Designing a minibinder for a HEPN domain-containing protein

The binder covers a mostly helical surface of a HEPN domain-containing protein, where hydrophobic and aromatic side chains lie among polar and charged ones. All structures and binding outcomes here are computed rather than measured.

Target: MKRQHFLRKLYREGKIQIVEPSLQIQEAYRKKSESYLTSAKILLENKRLEETVSMAYYSMYYMVLALLFKTGIKCENHSGAMMLLEHLYGLDNCRIVAAKKDRIDKQYYVDFAITAEEVHDSIEEAEAFCADLYDFMERLHQGDISRLREEAVRLLDGPDE

Starting binder, 64 residues with two helices facing the target: MTPKEKFVKQIVMAFEEYKEERKKIFEYAKENGLSKSELQELYEFDDDDFQAGVEAVISPYFNQ

Co-folded model of the target and the binder:
């Protein structure tokens, strides 16, 4: 399935919605992202490597949701959120796509080894990604938000080819 | 047991329940000859319940 068709499918199904921008919801998801990052560090201290990778990934995902809600977009699909990051905001999504794949590979394919070094790197990558994304959303002016919402309608509510 | 130790134990338990569901999905995929990408789609559908279970542990720990 082409990526543009996937986003439009999610929109038609109600899994992506254009809603009112909300700083309150954005802040709630930013705090949730921090909680998951702190959880990852606690789990690493307790040598829970697989659990740490998942919490680091979720910290990244919830920071993406914070950006979405600041600009009035609700998304209930992980891949949809990552595609929006690239196709709407013009941001590189390779780090969070890789983190999602790493989580899946390490949890479900028994031939994957996991090391404490890899897990520590996952936390550092999540921290860097979240910091970059927070900086991006804090630089958005009201005019940027209005422009992004207009682009979202064109991206999501356009005719299929 | 300390609050942190209880927190870690509860996350581990949520992960163990999640792994049991993943085993069922993997066996289904194996029995039906699903591709790696089809299996990944099934895992993504299952992920919502896992997130809810983890959130039920994380939220109280940080909101107390």
């Amino acid at each position: 399935m082409k990526r543009q068709h996937f986003l439009r499918k999610l929109y038609r199904e109600g899994k992506i919605q254009i809603v009112e921008p909300s700083l309150q919801i954005q802040e709630a998801y930013r705090k949730k992202s921090e909680s998951y990052l702190t959880s990852a560090k606690i789990l690493l201290e307790n040598k829970r490597l697989e659990e740490t990778v998942s919490m680091a990934y979720y910290s990244m995902y919830y920071m993406v949701l914070a950006l979405l809600f600041k600009t009035g977009i609700k998304c209930e699909n992980h891949s949809g959120a990552m595609m929006l990051l690239e196709h709407l905001y013009g941001l590189d999504n390779c780090r969070i796509v890789a983190a999602k794949k790493d989580r899946i590979d390490k949890q479900y394919y028994v031939d994957f080894a996991i090391t404490a070094e890899e897990v520590h790197d996952s936390i550092e990558e999540a921290e860097a990604f979240c910091a970059d994304l927070y900086d991006f959303m804090e630089r958005l002016h009201q005019g940027d938000i209005s422009r992004l919402r207009e682009e979202a309608v064109r991206l999501l509510d356009g005719p299929d080819e | 047991m300390t609050p942190k130790e209880k927190f870690v134990k509860q996350i581990v338990m949520a992960f163990e329940e999640y792994k049991e569901e993943r085993k069922k999905i993997f066996e289904y995929a194996k029995e039906n000859g699903l591709s790696k990408s089809e299996l990944q789609e099934l895992y993504e559908f299952d992920d919502d319940d896992f997130q809810a279970g983890v959130e039920a542990v994380i939220s109280p720990y940080f909101n107390q």

Each step mutates the best design so far, initially this starting binder, and is compared with it.

Q: Binder V54, in the second helix, rests against target Y36 and M55. Would V54H improve binding?

A: No, a large setback is predicted. The model cannot place the variant reliably. Histidine is probably too bulky and polar for this spot.

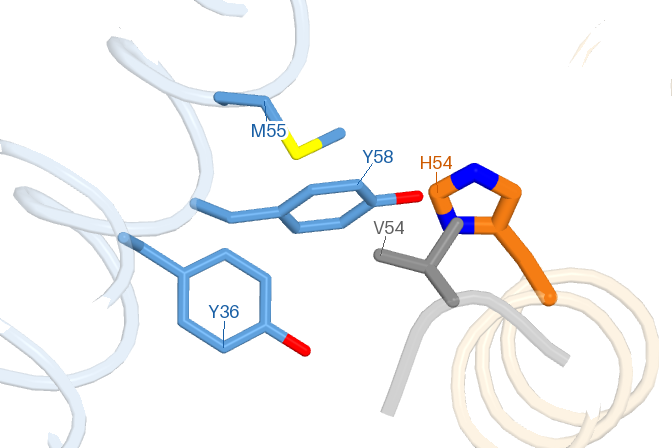
V54H overlaid on the earlier pose near target Y36, M55 and Y58, with the old side chain gray, the new one orange and target residues blue. Only one of the repeated predictions is pictured each time, with dashes for its possible hydrogen bonds; some don't hold up in repeat predictions, and the text doesn't count them.

Q: Binder Y61, late in the second helix, only grazes target I42. Should I worry about Y61L?

A: Yes, predicted binding worsens sharply. No dependable bound arrangement emerges, which the loss of so light a contact does not explain.

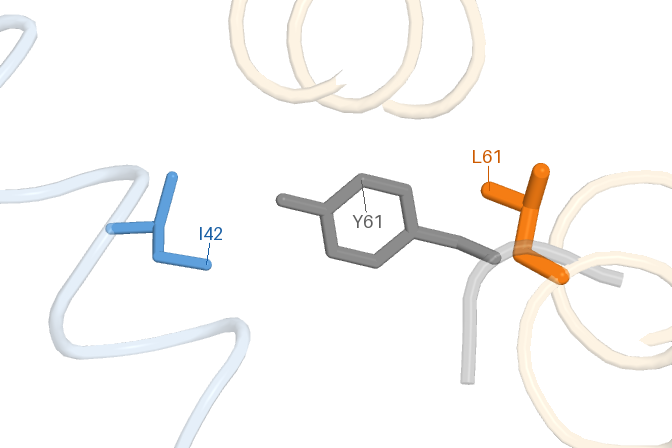
Y61L beside target I42.

Q: Binder F50, in the second helix, leans on target Y58. Is F50E a help, a hindrance or neither?

A: A major hindrance, by prediction. The binder's placement becomes uncertain, perhaps because a charged carboxylate cannot replace ring-against-ring packing.

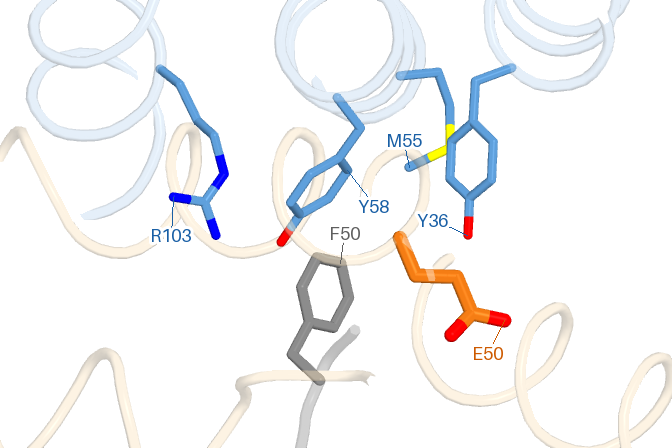
F50E overlaid on the earlier pose near target Y36, M55, Y58 and R103.

Q: Binder F62, near the C-terminus, covers target S35 and T38. Would switching to F62L be an improvement?

A: No, a predicted setback. Leucine keeps both contacts, and binder K4 gains a salt bridge to target E45. However, binder I11 leaves target E51, and binder E55 loses its polar bonds to target K32 and Y36. The smaller side chain may seat the binder differently.

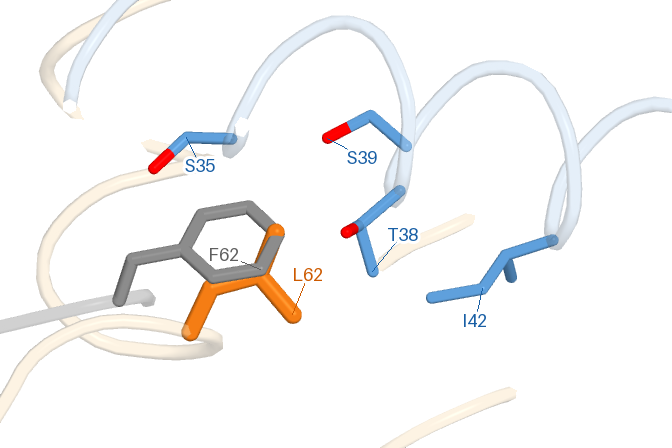
F62L with target S35, T38, S39 and I42.

Q: Binder I58, in the second helix, sits against target Y36. Could I58A wreck binding?

A: Yes, binding is predicted to become much worse. The model finds no convincing complex. Alanine likely leaves a gap beside the tyrosine ring.

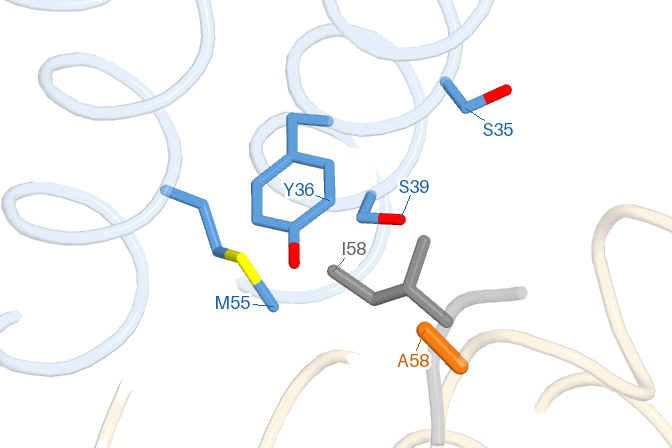
I58A with target S35, Y36, S39 and M55.

Q: Binder F15, in the first helix, spans target E50, E51, S54, M55 and Q107. What is the verdict on F15I?

A: A severe hindrance to predicted binding. Isoleucine reaches only target E51, which binder I11 stops touching. A short, branched side chain apparently cannot cover what a flat ring does.

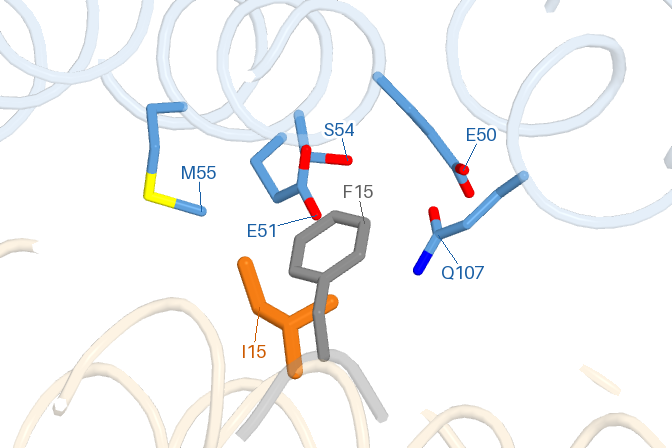
F15I with target E50, E51, S54, M55 and Q107.

Q: Binder I11, in the first helix, nestles against target L43 and E51. Would I11T bind better?

A: No, the prediction is a large setback. The variant has no trustworthy pose. Threonine keeps the branching but probably offers too little hydrophobic surface.

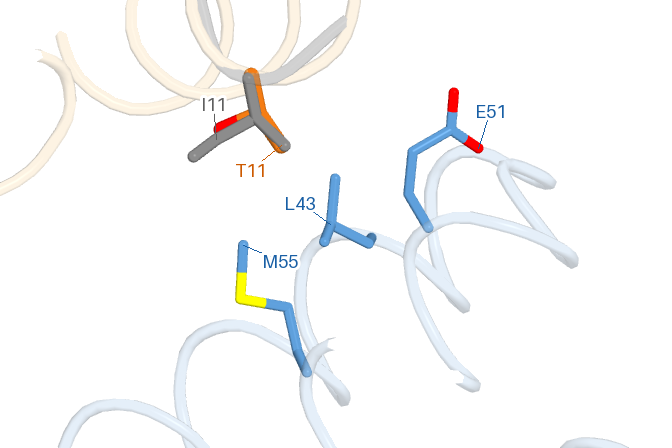
I11T with target L43, E51 and M55.

Q: Should I be uneasy about F50A, which replaces the binder ring lying against target Y58?

A: Yes, expected binding drops steeply. The binder again cannot be placed with confidence. Since alanine adds no charge, losing the ring seems enough to explain both results here.

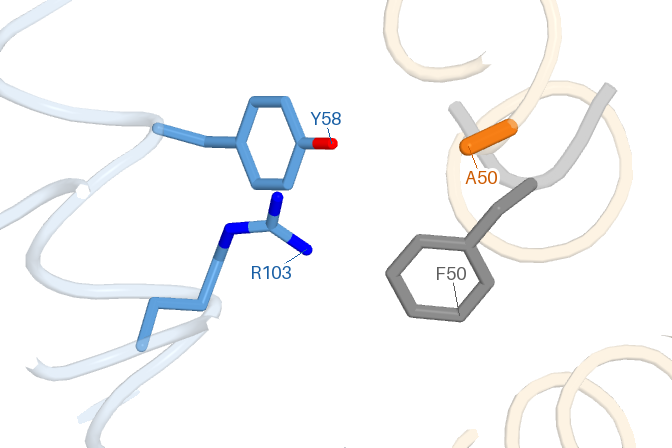
F50A with target Y58 and R103.

Q: Does I11D help, hinder or do neither, where the binder's isoleucine meets target L43 and E51?

A: It hinders predicted binding greatly. No reliable complex is found. As with threonine, hydrophobic packing is likely lost, and aspartate may also repel target E51.

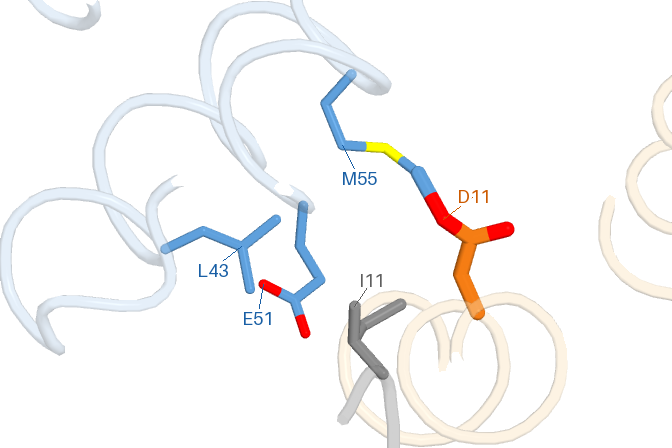
I11D with target L43, E51 and M55.

Q: Binder Y18, in the first helix, touches target Q107 and Y108 and hydrogen-bonds to the latter. Would Y18F be an upgrade?

A: No, it is predicted to be a lateral change. Phenylalanine makes no lasting target contact, suggesting that the tyrosine contributes little in this design. Y18 stays.

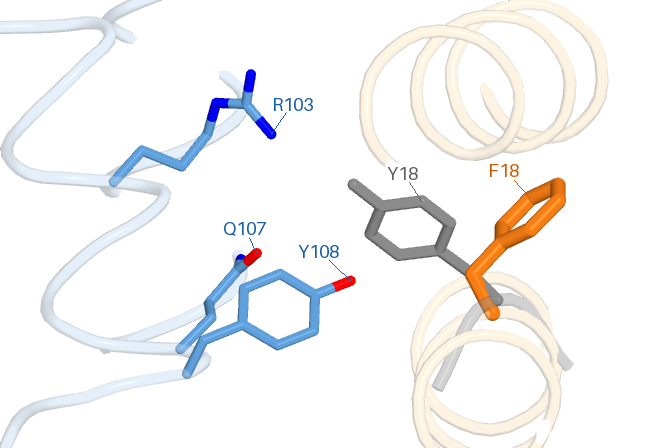
Y18F with target R103, Q107 and Y108.

Q: Binder R22, further along that helix, lies against target Y108 and hydrogen-bonds to it. Is R22Y cause for concern?

A: No, it seems to leave predicted binding alone. Tyrosine keeps the packing without the hydrogen bond. Binder K4, E44 and Y61 gain contacts with target E45, S79 and I42, respectively, which may offset the loss. R22 stays.

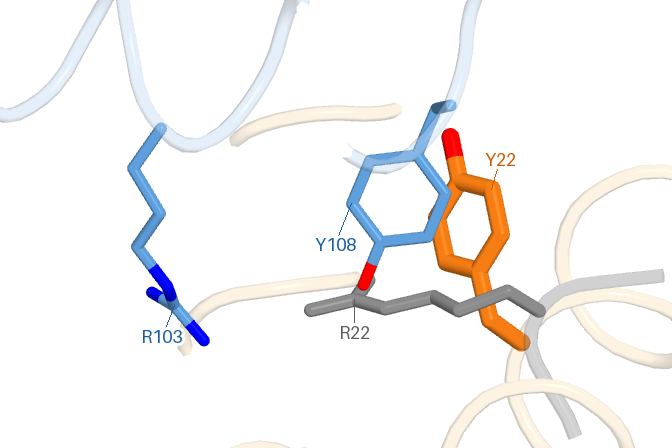
R22Y with target R103 and Y108.

Q: What is the verdict on V54F, at the binder valine facing target Y36 and M55?

A: A major hindrance, as modelled. The bound position is again unresolved. Hydrophobic phenylalanine fares as poorly as histidine, so limited room is the likely shared cause.

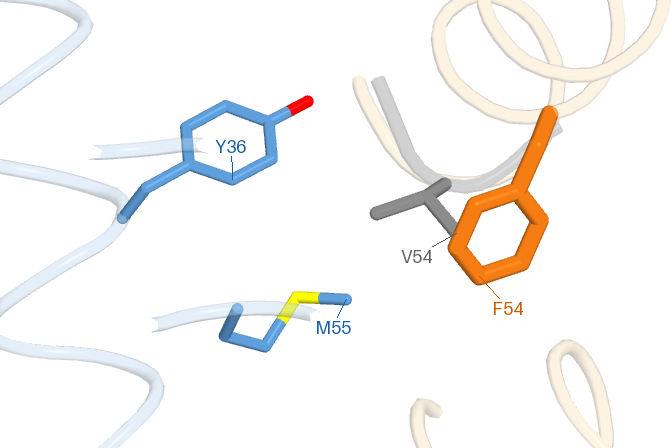
V54F overlaid on the earlier pose near target Y36 and M55.

Q: Binder E55, in the second helix, packs and forms a salt bridge with target K32, and hydrogen-bonds to target Y36. Would E55D improve binding?

A: Yes, an improvement is predicted, and this becomes the best design so far. Aspartate keeps both polar links and adds a backbone hydrogen bond with target Y36. Binder I58 gains target S35 and S39, and binder Y18 hydrogen-bonds to target Q107, though binder F15 leaves target S54. The shorter acid may draw the helix closer.

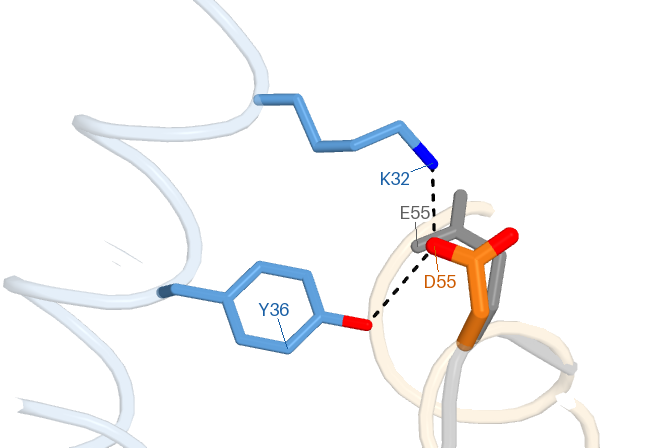
E55D with target K32 and Y36.

Q: In the design now carrying D55, first-helix F7 rests on target S39 and I42. Should F7L worry me?

A: Yes, binding is predicted to suffer badly. Leucine merely brushes both residues. Despite small gains elsewhere, binder F15, Y18 and I58 lose contacts with target E50, Q107 and S39, respectively. The ring's bulk probably steadies the wider interface.

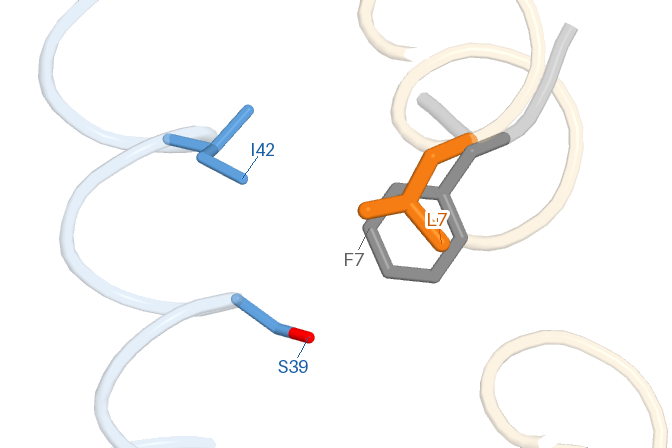
F7L with target S39 and I42.

Q: Binder Q51, in the second helix, lies on target Y58 and hydrogen-bonds to target Y62 and H78. Is Q51K a help, a hindrance or neither?

A: A large predicted hindrance. Lysine keeps the packing but loses both hydrogen bonds, and a new one from binder D47 to target Y58 does not compensate. The site likely suits an amide, which can both donate and accept.

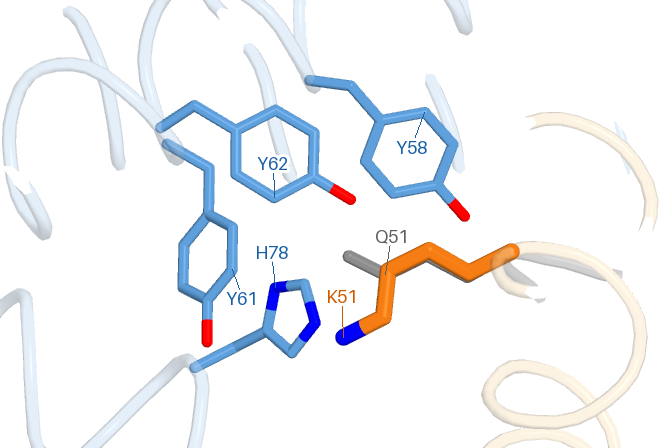
Q51K with target Y58, Y61, Y62 and H78.

Q: Binder F15 now sits against target E50 and E51. Would F15Y improve on the best design so far?

A: Yes, predicted binding improves, and the mutation is kept. Tyrosine preserves the packing and hydrogen-bonds to target E50. Binder F50 also reaches target S54, and binder S59 hydrogen-bonds to target K32. A ring with a hydroxyl appears well suited to this acidic patch.

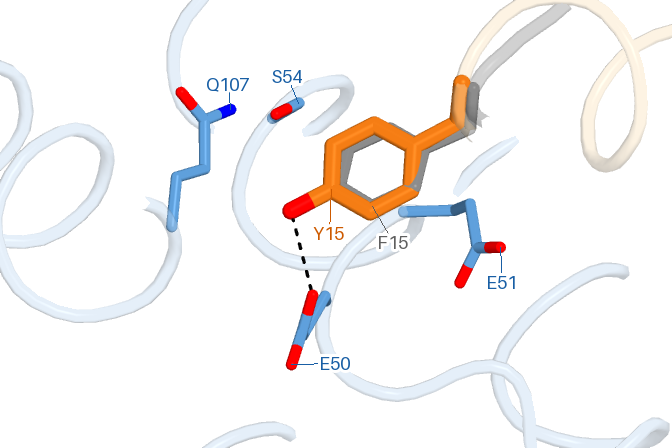
F15Y with target E50, E51, S54 and Q107.

The best design overall is F15Y/E55D, with a confidently modelled interface and far better predicted binding than the start.

Final binder: MTPKEKFVKQIVMAYEEYKEERKKIFEYAKENGLSKSELQELYEFDDDDFQAGVDAVISPYFNQ

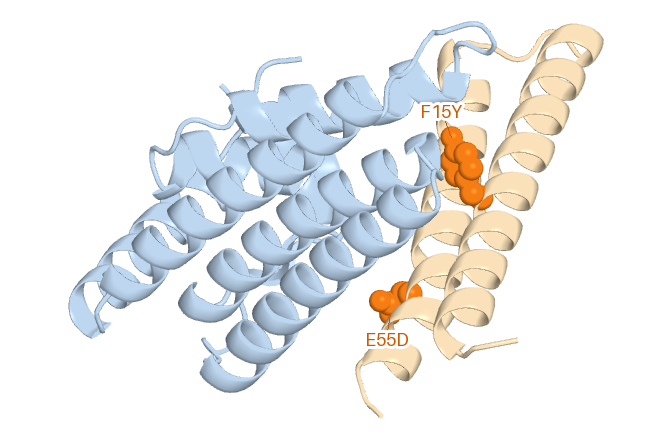
The final complex, with the target pale blue, the binder pale orange and the side chains changed from the start as orange spheres.

For this target, the predictions favor closely fitted hydrophobic side chains on both binder helices. The first needs F7 against target S39 and I42, and I11 against target L43 and E51. The second needs F50 against target Y58, compact V54 against target M55, I58 against target Y36, and F62 over target S35 and T38. Binder Y61 is also favored over leucine, for unclear reasons.

Among polar contacts, the predictions favor a tyrosine at binder position 15 for target E50, an amide at 51 for target Y62 and H78, and a short acid at 55 for target K32 and Y36. Binder positions 18 and 22 appear more tolerant, though each saw just one substitution. Avoid replacing the key rings with aliphatic side chains, shrinking I58, enlarging V54, making position 11 polar, or putting glutamate at 50 or lysine at 51.